# Reading an exonuclease surface with a two-helix minibinder

A tyrosine stands out on one helix of our target, a recombination related exonuclease. Both helices of the starting 68-residue minibinder lean against it, and the surrounding surface mixes hydrophobic patches with acidic side chains.

Target sequence: MGTNMIRVLRELIEAARKRGDTVSVKHLSTILGDLQRIDKDCVTKLEFTNWIKSQFKAIENTQAAAEKANIEYTPDAEYLDLLAGLEYEYALEQLSEVQIRNYFAELVKLNSGITKGQLMKAIKEEFPGRYEGKVAAQVAGEFN

Starting binder: SLPSLRALVARSAENVLSAIERLERRRAAADDDDEEEEEEGEESERRIRFMLLRLGAKMRFSARVAAQ

Predicted starting complex, target first:
């Protein structure tokens, strides 16, 4: 049965309200609104996983830009902790760098002429949303 | 569960260590006056610091679960 993250977020907001956790209610409500820009009524685990990745990338980019400009920027710790928990509980499980390397090693073993482009196509078809593209590309490059 | 949380933290820590090792290898191979490599090294350091920030969040989440 497929998970609907809109329903999950509504349930999490209700639970946070019942325990009086106003900080979580605020952050979860913002997250719900962001997810509803994808689809008002239904967001899949894959779509949510991609949204989580985009959030961490945006925070990373903001931090890097602030460092370059000598502006103090500290990401909201409570928001980061909430994202980490949501990632753990609901996002698609990510392959480790070792798992990606082992996967590519097996493909190379079966086809010694396989190109980097073919490795990247294979992981996209087999494990959609379950890897970081930059990491996979870096690891694929190890096989020349 | 606690075993699942331990695995999460371990995988994240392993990724950080791998990133550090890659940076060290790249710097060992670089020419002293290679400005392009120096810029990429600085960017890699920023990325590692961000990975550490995310690892900290995972550790705090895990500690909360364990305290229940």

Every structure and binding outcome here comes from computation rather than experiment. Each mutant alters one binder residue in the baseline, the best design so far.

## Helix 2 and the surface around target E60

The first change is F50L. The binder's F50 rests against target F56, I59 and E60. In terms of predicted binding, F50L is a step backward from the baseline. The mutant cannot be placed on the target with confidence, so we can only infer that leucine fits this patch less well than the ring.

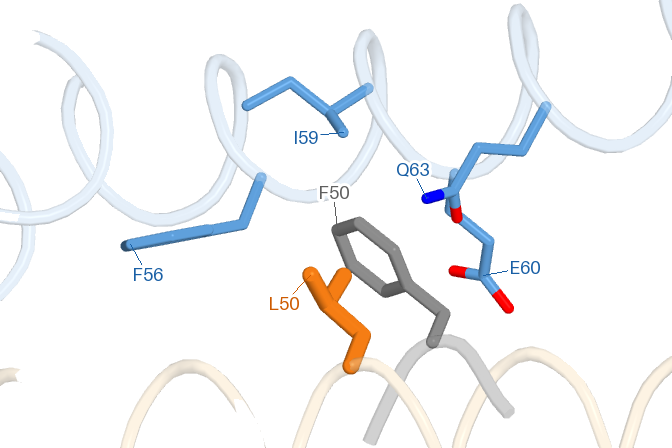
F50L beside target F56, I59, E60 and Q63, with the old side chain in gray, the new one in orange and target residues in blue. Throughout, dashed lines are the polar contacts of just the one model drawn; the text counts only contacts that most of the models share.

One turn away, R47F replaces an arginine that forms a salt bridge with target E60. The prediction flags a possible affinity loss. No reliable bound structure emerges, but a likely cost is that phenylalanine offers the carboxylate no polar partner.

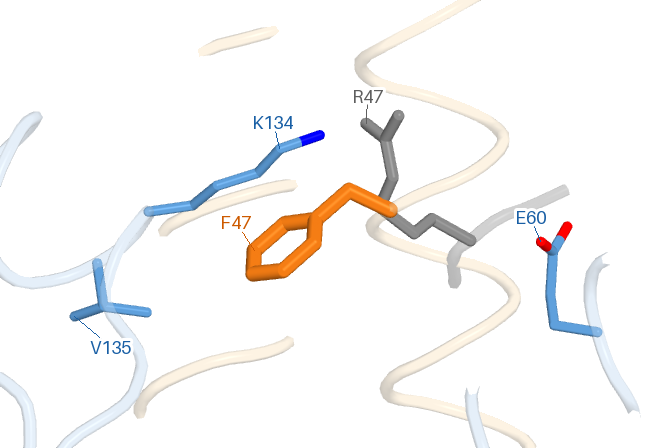
R47F with target E60, K134 and V135.

## Near the binder's two ends

R64K sits late in helix 2, where the arginine only grazes target D81. The change is computed to be neutral for binding, and the baseline stays. Lysine finds no lasting contact, but it keeps the charge, and there is probably little to lose.

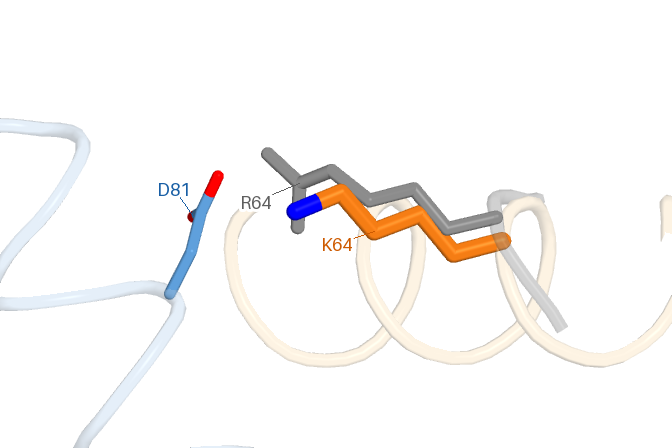
R64K with target D81.

Early in helix 1, L8I reshapes a leucine lying against the target's tyrosine, Y88. L8I is expected to leave binding as is, and it is not kept. Isoleucine also touches Y88, suggesting that either branching pattern serves.

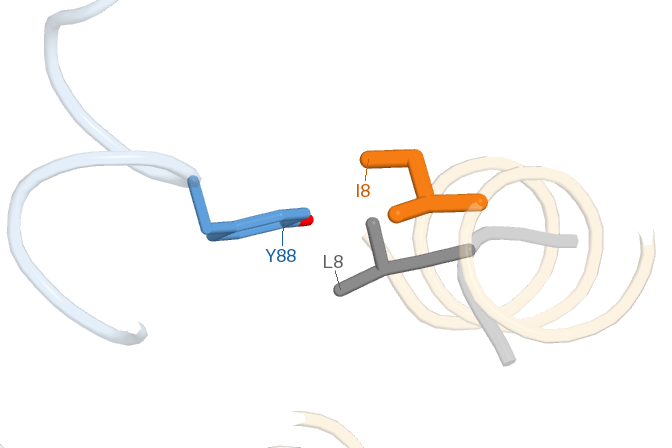
L8I with target Y88.

## Polar contacts at target E60 and E97

R47H exchanges the arginine paired with target E60 for histidine. In terms of modelled binding, this is an improvement, and it joins the baseline. H47 both hydrogen-bonds to E60 and packs against it, although binder R22 loses a hydrogen bond to target Q138. Since phenylalanine fares worse here, the benefit plausibly comes from a compact ring that is also polar.

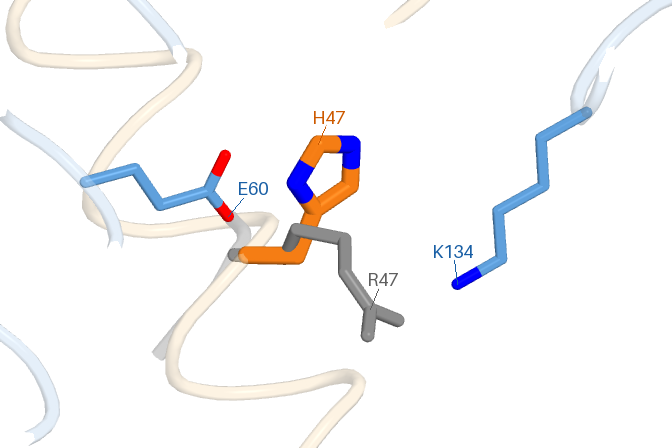
R47H with target E60 and K134.

N15D alters a helix 1 asparagine that touches target S96 and hydrogen-bonds to the backbone of E97. The computed flag is a possible affinity gain, so D15 is carried forward. The new aspartate lies near the negative charge of E97, which would ordinarily repel it. The contacts do not explain this result.

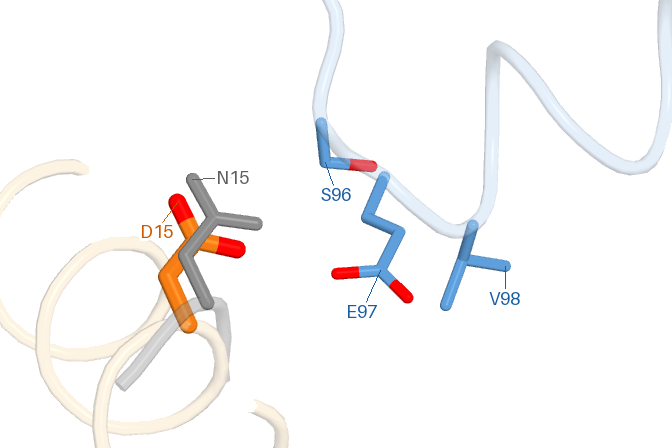
N15D with target S96, E97 and V98.

## Helix 2 across from target D81

R60W puts tryptophan in place of an arginine that lies against target D81 and forms a salt bridge with it. R60W is predicted to be strongly unfavorable for binding. The complex has no trustworthy arrangement, perhaps because a bulky, uncharged ring replaces a charge pair.

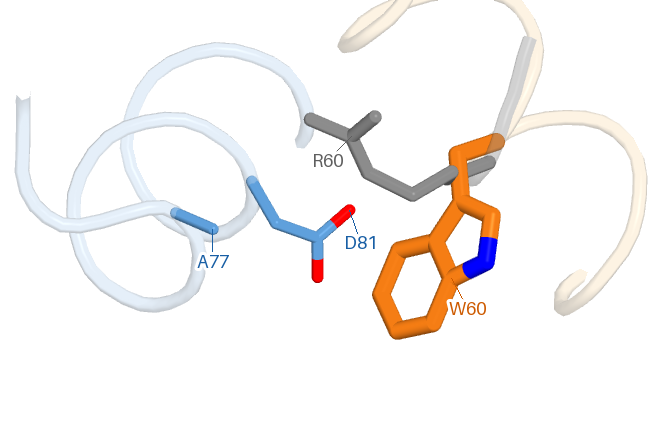
R60W with target A77 and D81.

A57N enlarges an alanine resting on target L80. It is expected to weaken binding. Asparagine still touches L80 and adds a hydrogen bond to target D81, but binder L53 loses its packing on L80, as does binder R60 on D81. The larger side chain seems to disturb its neighbors more than the new bond can repay.

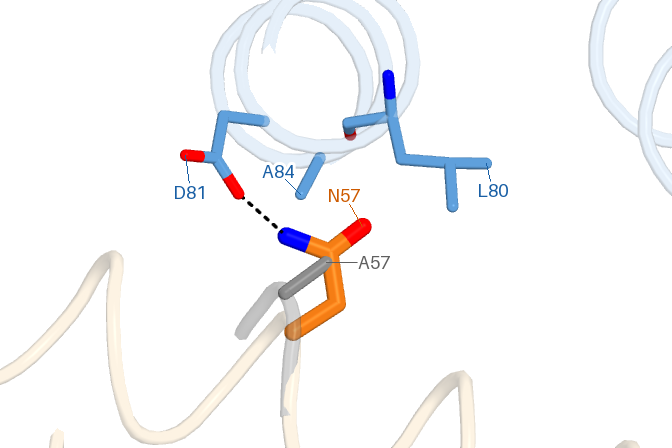
A57N with target L80, D81 and A84.

R64E reverses the charge of an arginine that, in the current baseline, forms a salt bridge with target D81. For predicted binding, this is a step backward. Glutamate holds no steady contact. Lysine also lacks one in the earlier mutant, at no cost, so the likely problem is negative charge near an acidic surface.

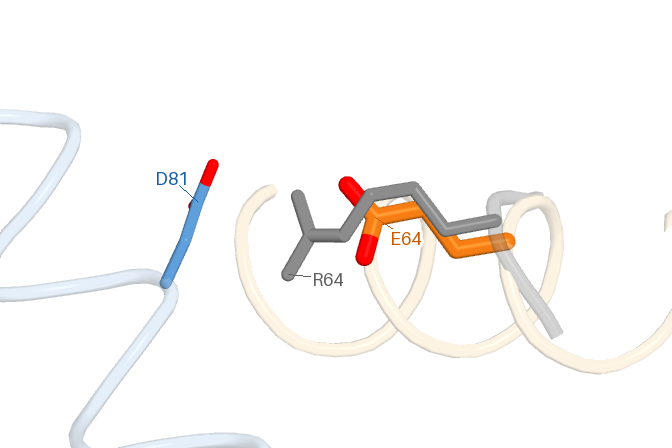
R64E with target D81.

## Helix 1 against target Y88

L8F makes an aromatic residue of the leucine touching target Y88. The prediction flags a possible gain in affinity, and F8 enters the baseline. The ring reaches target E87 as well as Y88. Elsewhere, binder R11 settles against target E93, binder E14 hydrogen-bonds to target S96, and binder K58 pairs with target E87. The broader side chain may help seat both helices.

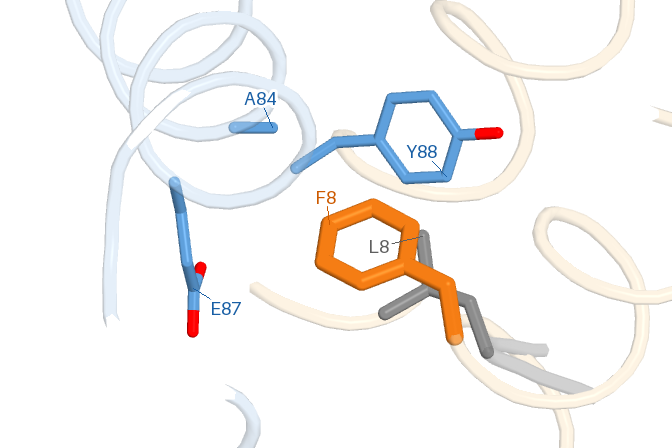
L8F with target A84, E87 and Y88.

L5D puts a charge on another position that packs against target Y88. It is modelled as neutral for binding and is not adopted. D5 keeps touching Y88 and adds a backbone hydrogen bond to it, while binder S1 loses its own. Other contacts come and go, and the exchanges appear to cancel.

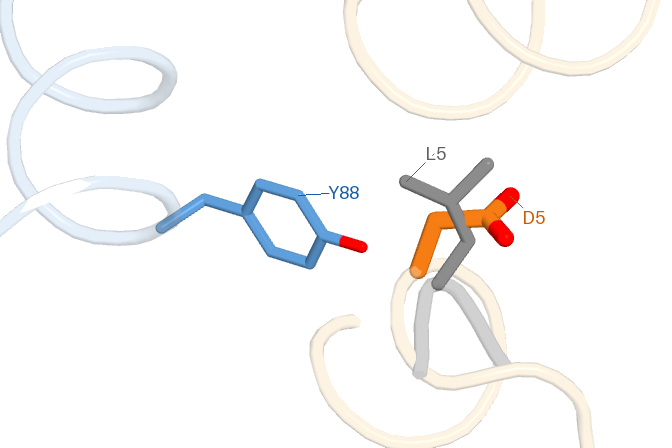
L5D with target Y88.

## From the hydrophobic patches to target E97

F50I removes the ring that covers target F56, I59 and E60. Binding is expected to stay about the same, and F50 remains. Isoleucine touches only E60, but binder R46 gains packing on target E60 and Q63 and a salt bridge with E67, which may compensate. The ring is evidently not essential, though the contrast with leucine is hard to interpret because the baselines differ.

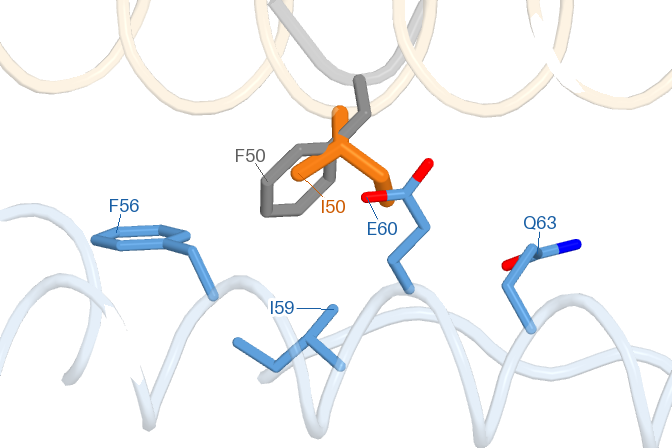
F50I with target F56, I59, E60 and Q63.

R22V shortens a helix 1 arginine that pairs with target E97, touches Q138 and lies near the like-charged R101. In terms of computed binding, it falls behind the baseline. Valine makes no lasting contact, and binder S4, E14 and D15 each lose an interaction. The arginine's reach and charge probably help hold the whole helix in place.

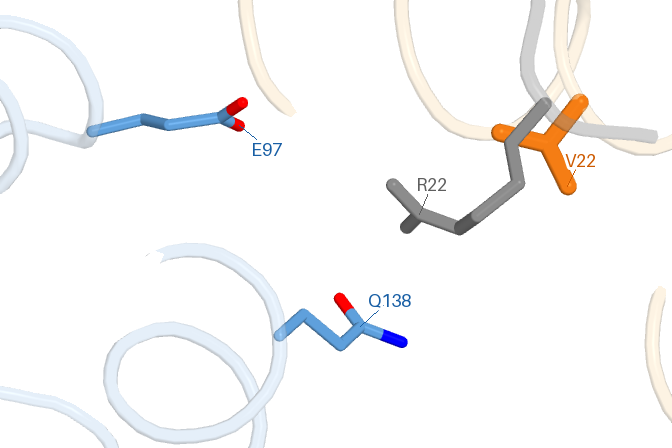
R22V with target E97 and Q138.

F8W enlarges the ring lying on target E87 and Y88. The prediction flags a possible no-op for affinity, so F8 stays. Tryptophan touches target A84 and Y88, while binder R11 and E14 lose hydrogen bonds to the target loop at Q94 and S96. Any benefit of extra surface may be spent on those losses.

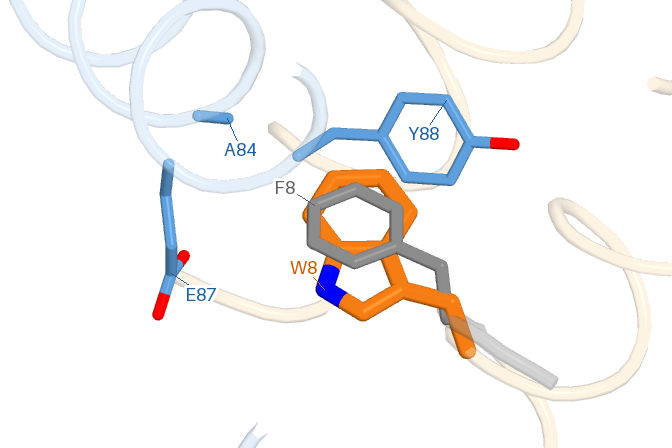
F8W with target A84, E87 and Y88.

## Charged side chains along helix 2

R49W replaces an arginine that forms a salt bridge with target E67. The change is predicted to be unfavorable for binding. Tryptophan finds no stable partner. Binder R46 picks up a bridge to E67, apparently without making up the difference.

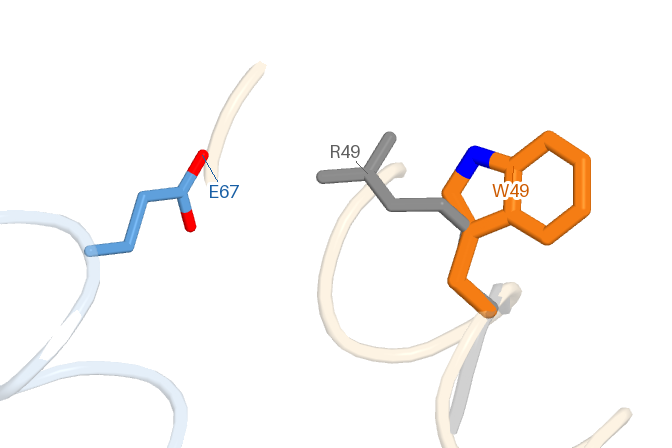
R49W with target E67.

E37A trims a glutamate that has no regular contact with the target. It is expected to leave binding unchanged and is not retained. Alanine makes no contact either, and although binder R46 gains a bridge to target E67, position 37 is probably too remote to matter much.

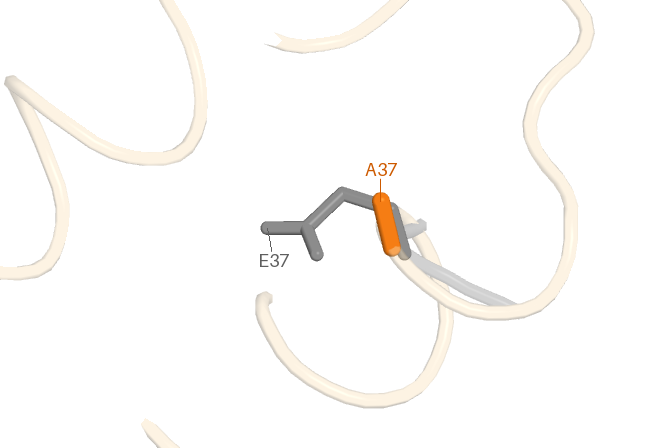
E37A, with no target residue near enough to draw.

R54A cuts back an arginine that leans on target F56 and pairs with E87. For predicted binding, it is neither a gain nor a loss, and the baseline holds. Alanine still touches F56. The salt bridge may be dispensable because binder K58 also pairs with E87.

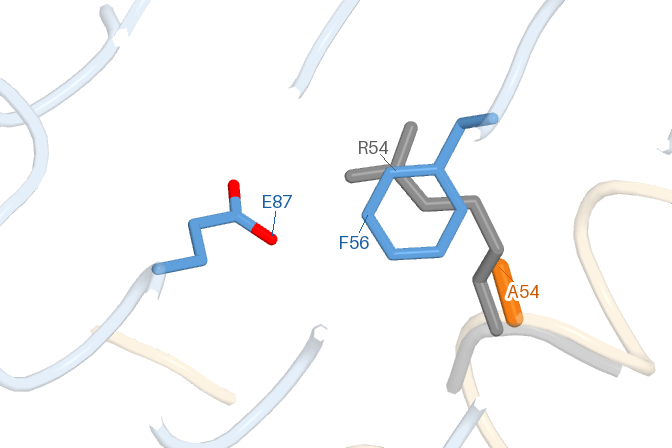
R54A with target F56 and E87.

## The interface as a whole

The best design is R47H+N15D+L8F. Its modelled interface is confident, and its predicted binding is far better than that of the start.

Final binder: SLPSLRAFVARSAEDVLSAIERLERRRAAADDDDEEEEEEGEESERHIRFMLLRLGAKMRFSARVAAQ

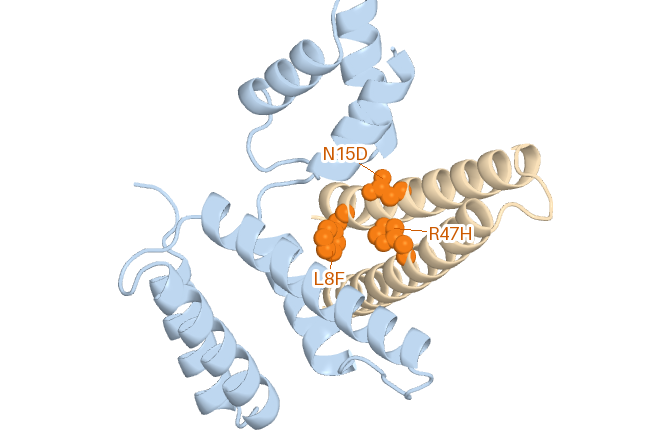
The final complex, with the target in pale blue, the binder in pale orange and the side chains of R47H+N15D+L8F as orange spheres.

The predictions favor a binder that surrounds target Y88, here with S4, L5, F8 and F61. Binder position 8 does best with an aromatic ring, though tryptophan adds nothing over phenylalanine. On helix 2, they favor a polar ring at 47 for target E60 and a small residue at 57 against target L80. Phenylalanine or isoleucine serves at binder position 50. Aspartate is preferred to asparagine at 15, for reasons that remain unclear.

The target's acids are best met by long, positive side chains: binder R22 for E97, R49 for E67 and especially R60 for D81. Binder positions 5, 37 and 54 tolerate the changes tried. The predictions argue against trading those three arginines for hydrophobic residues, and against phenylalanine at 47, leucine at 50, asparagine at 57 or a negative charge at 64.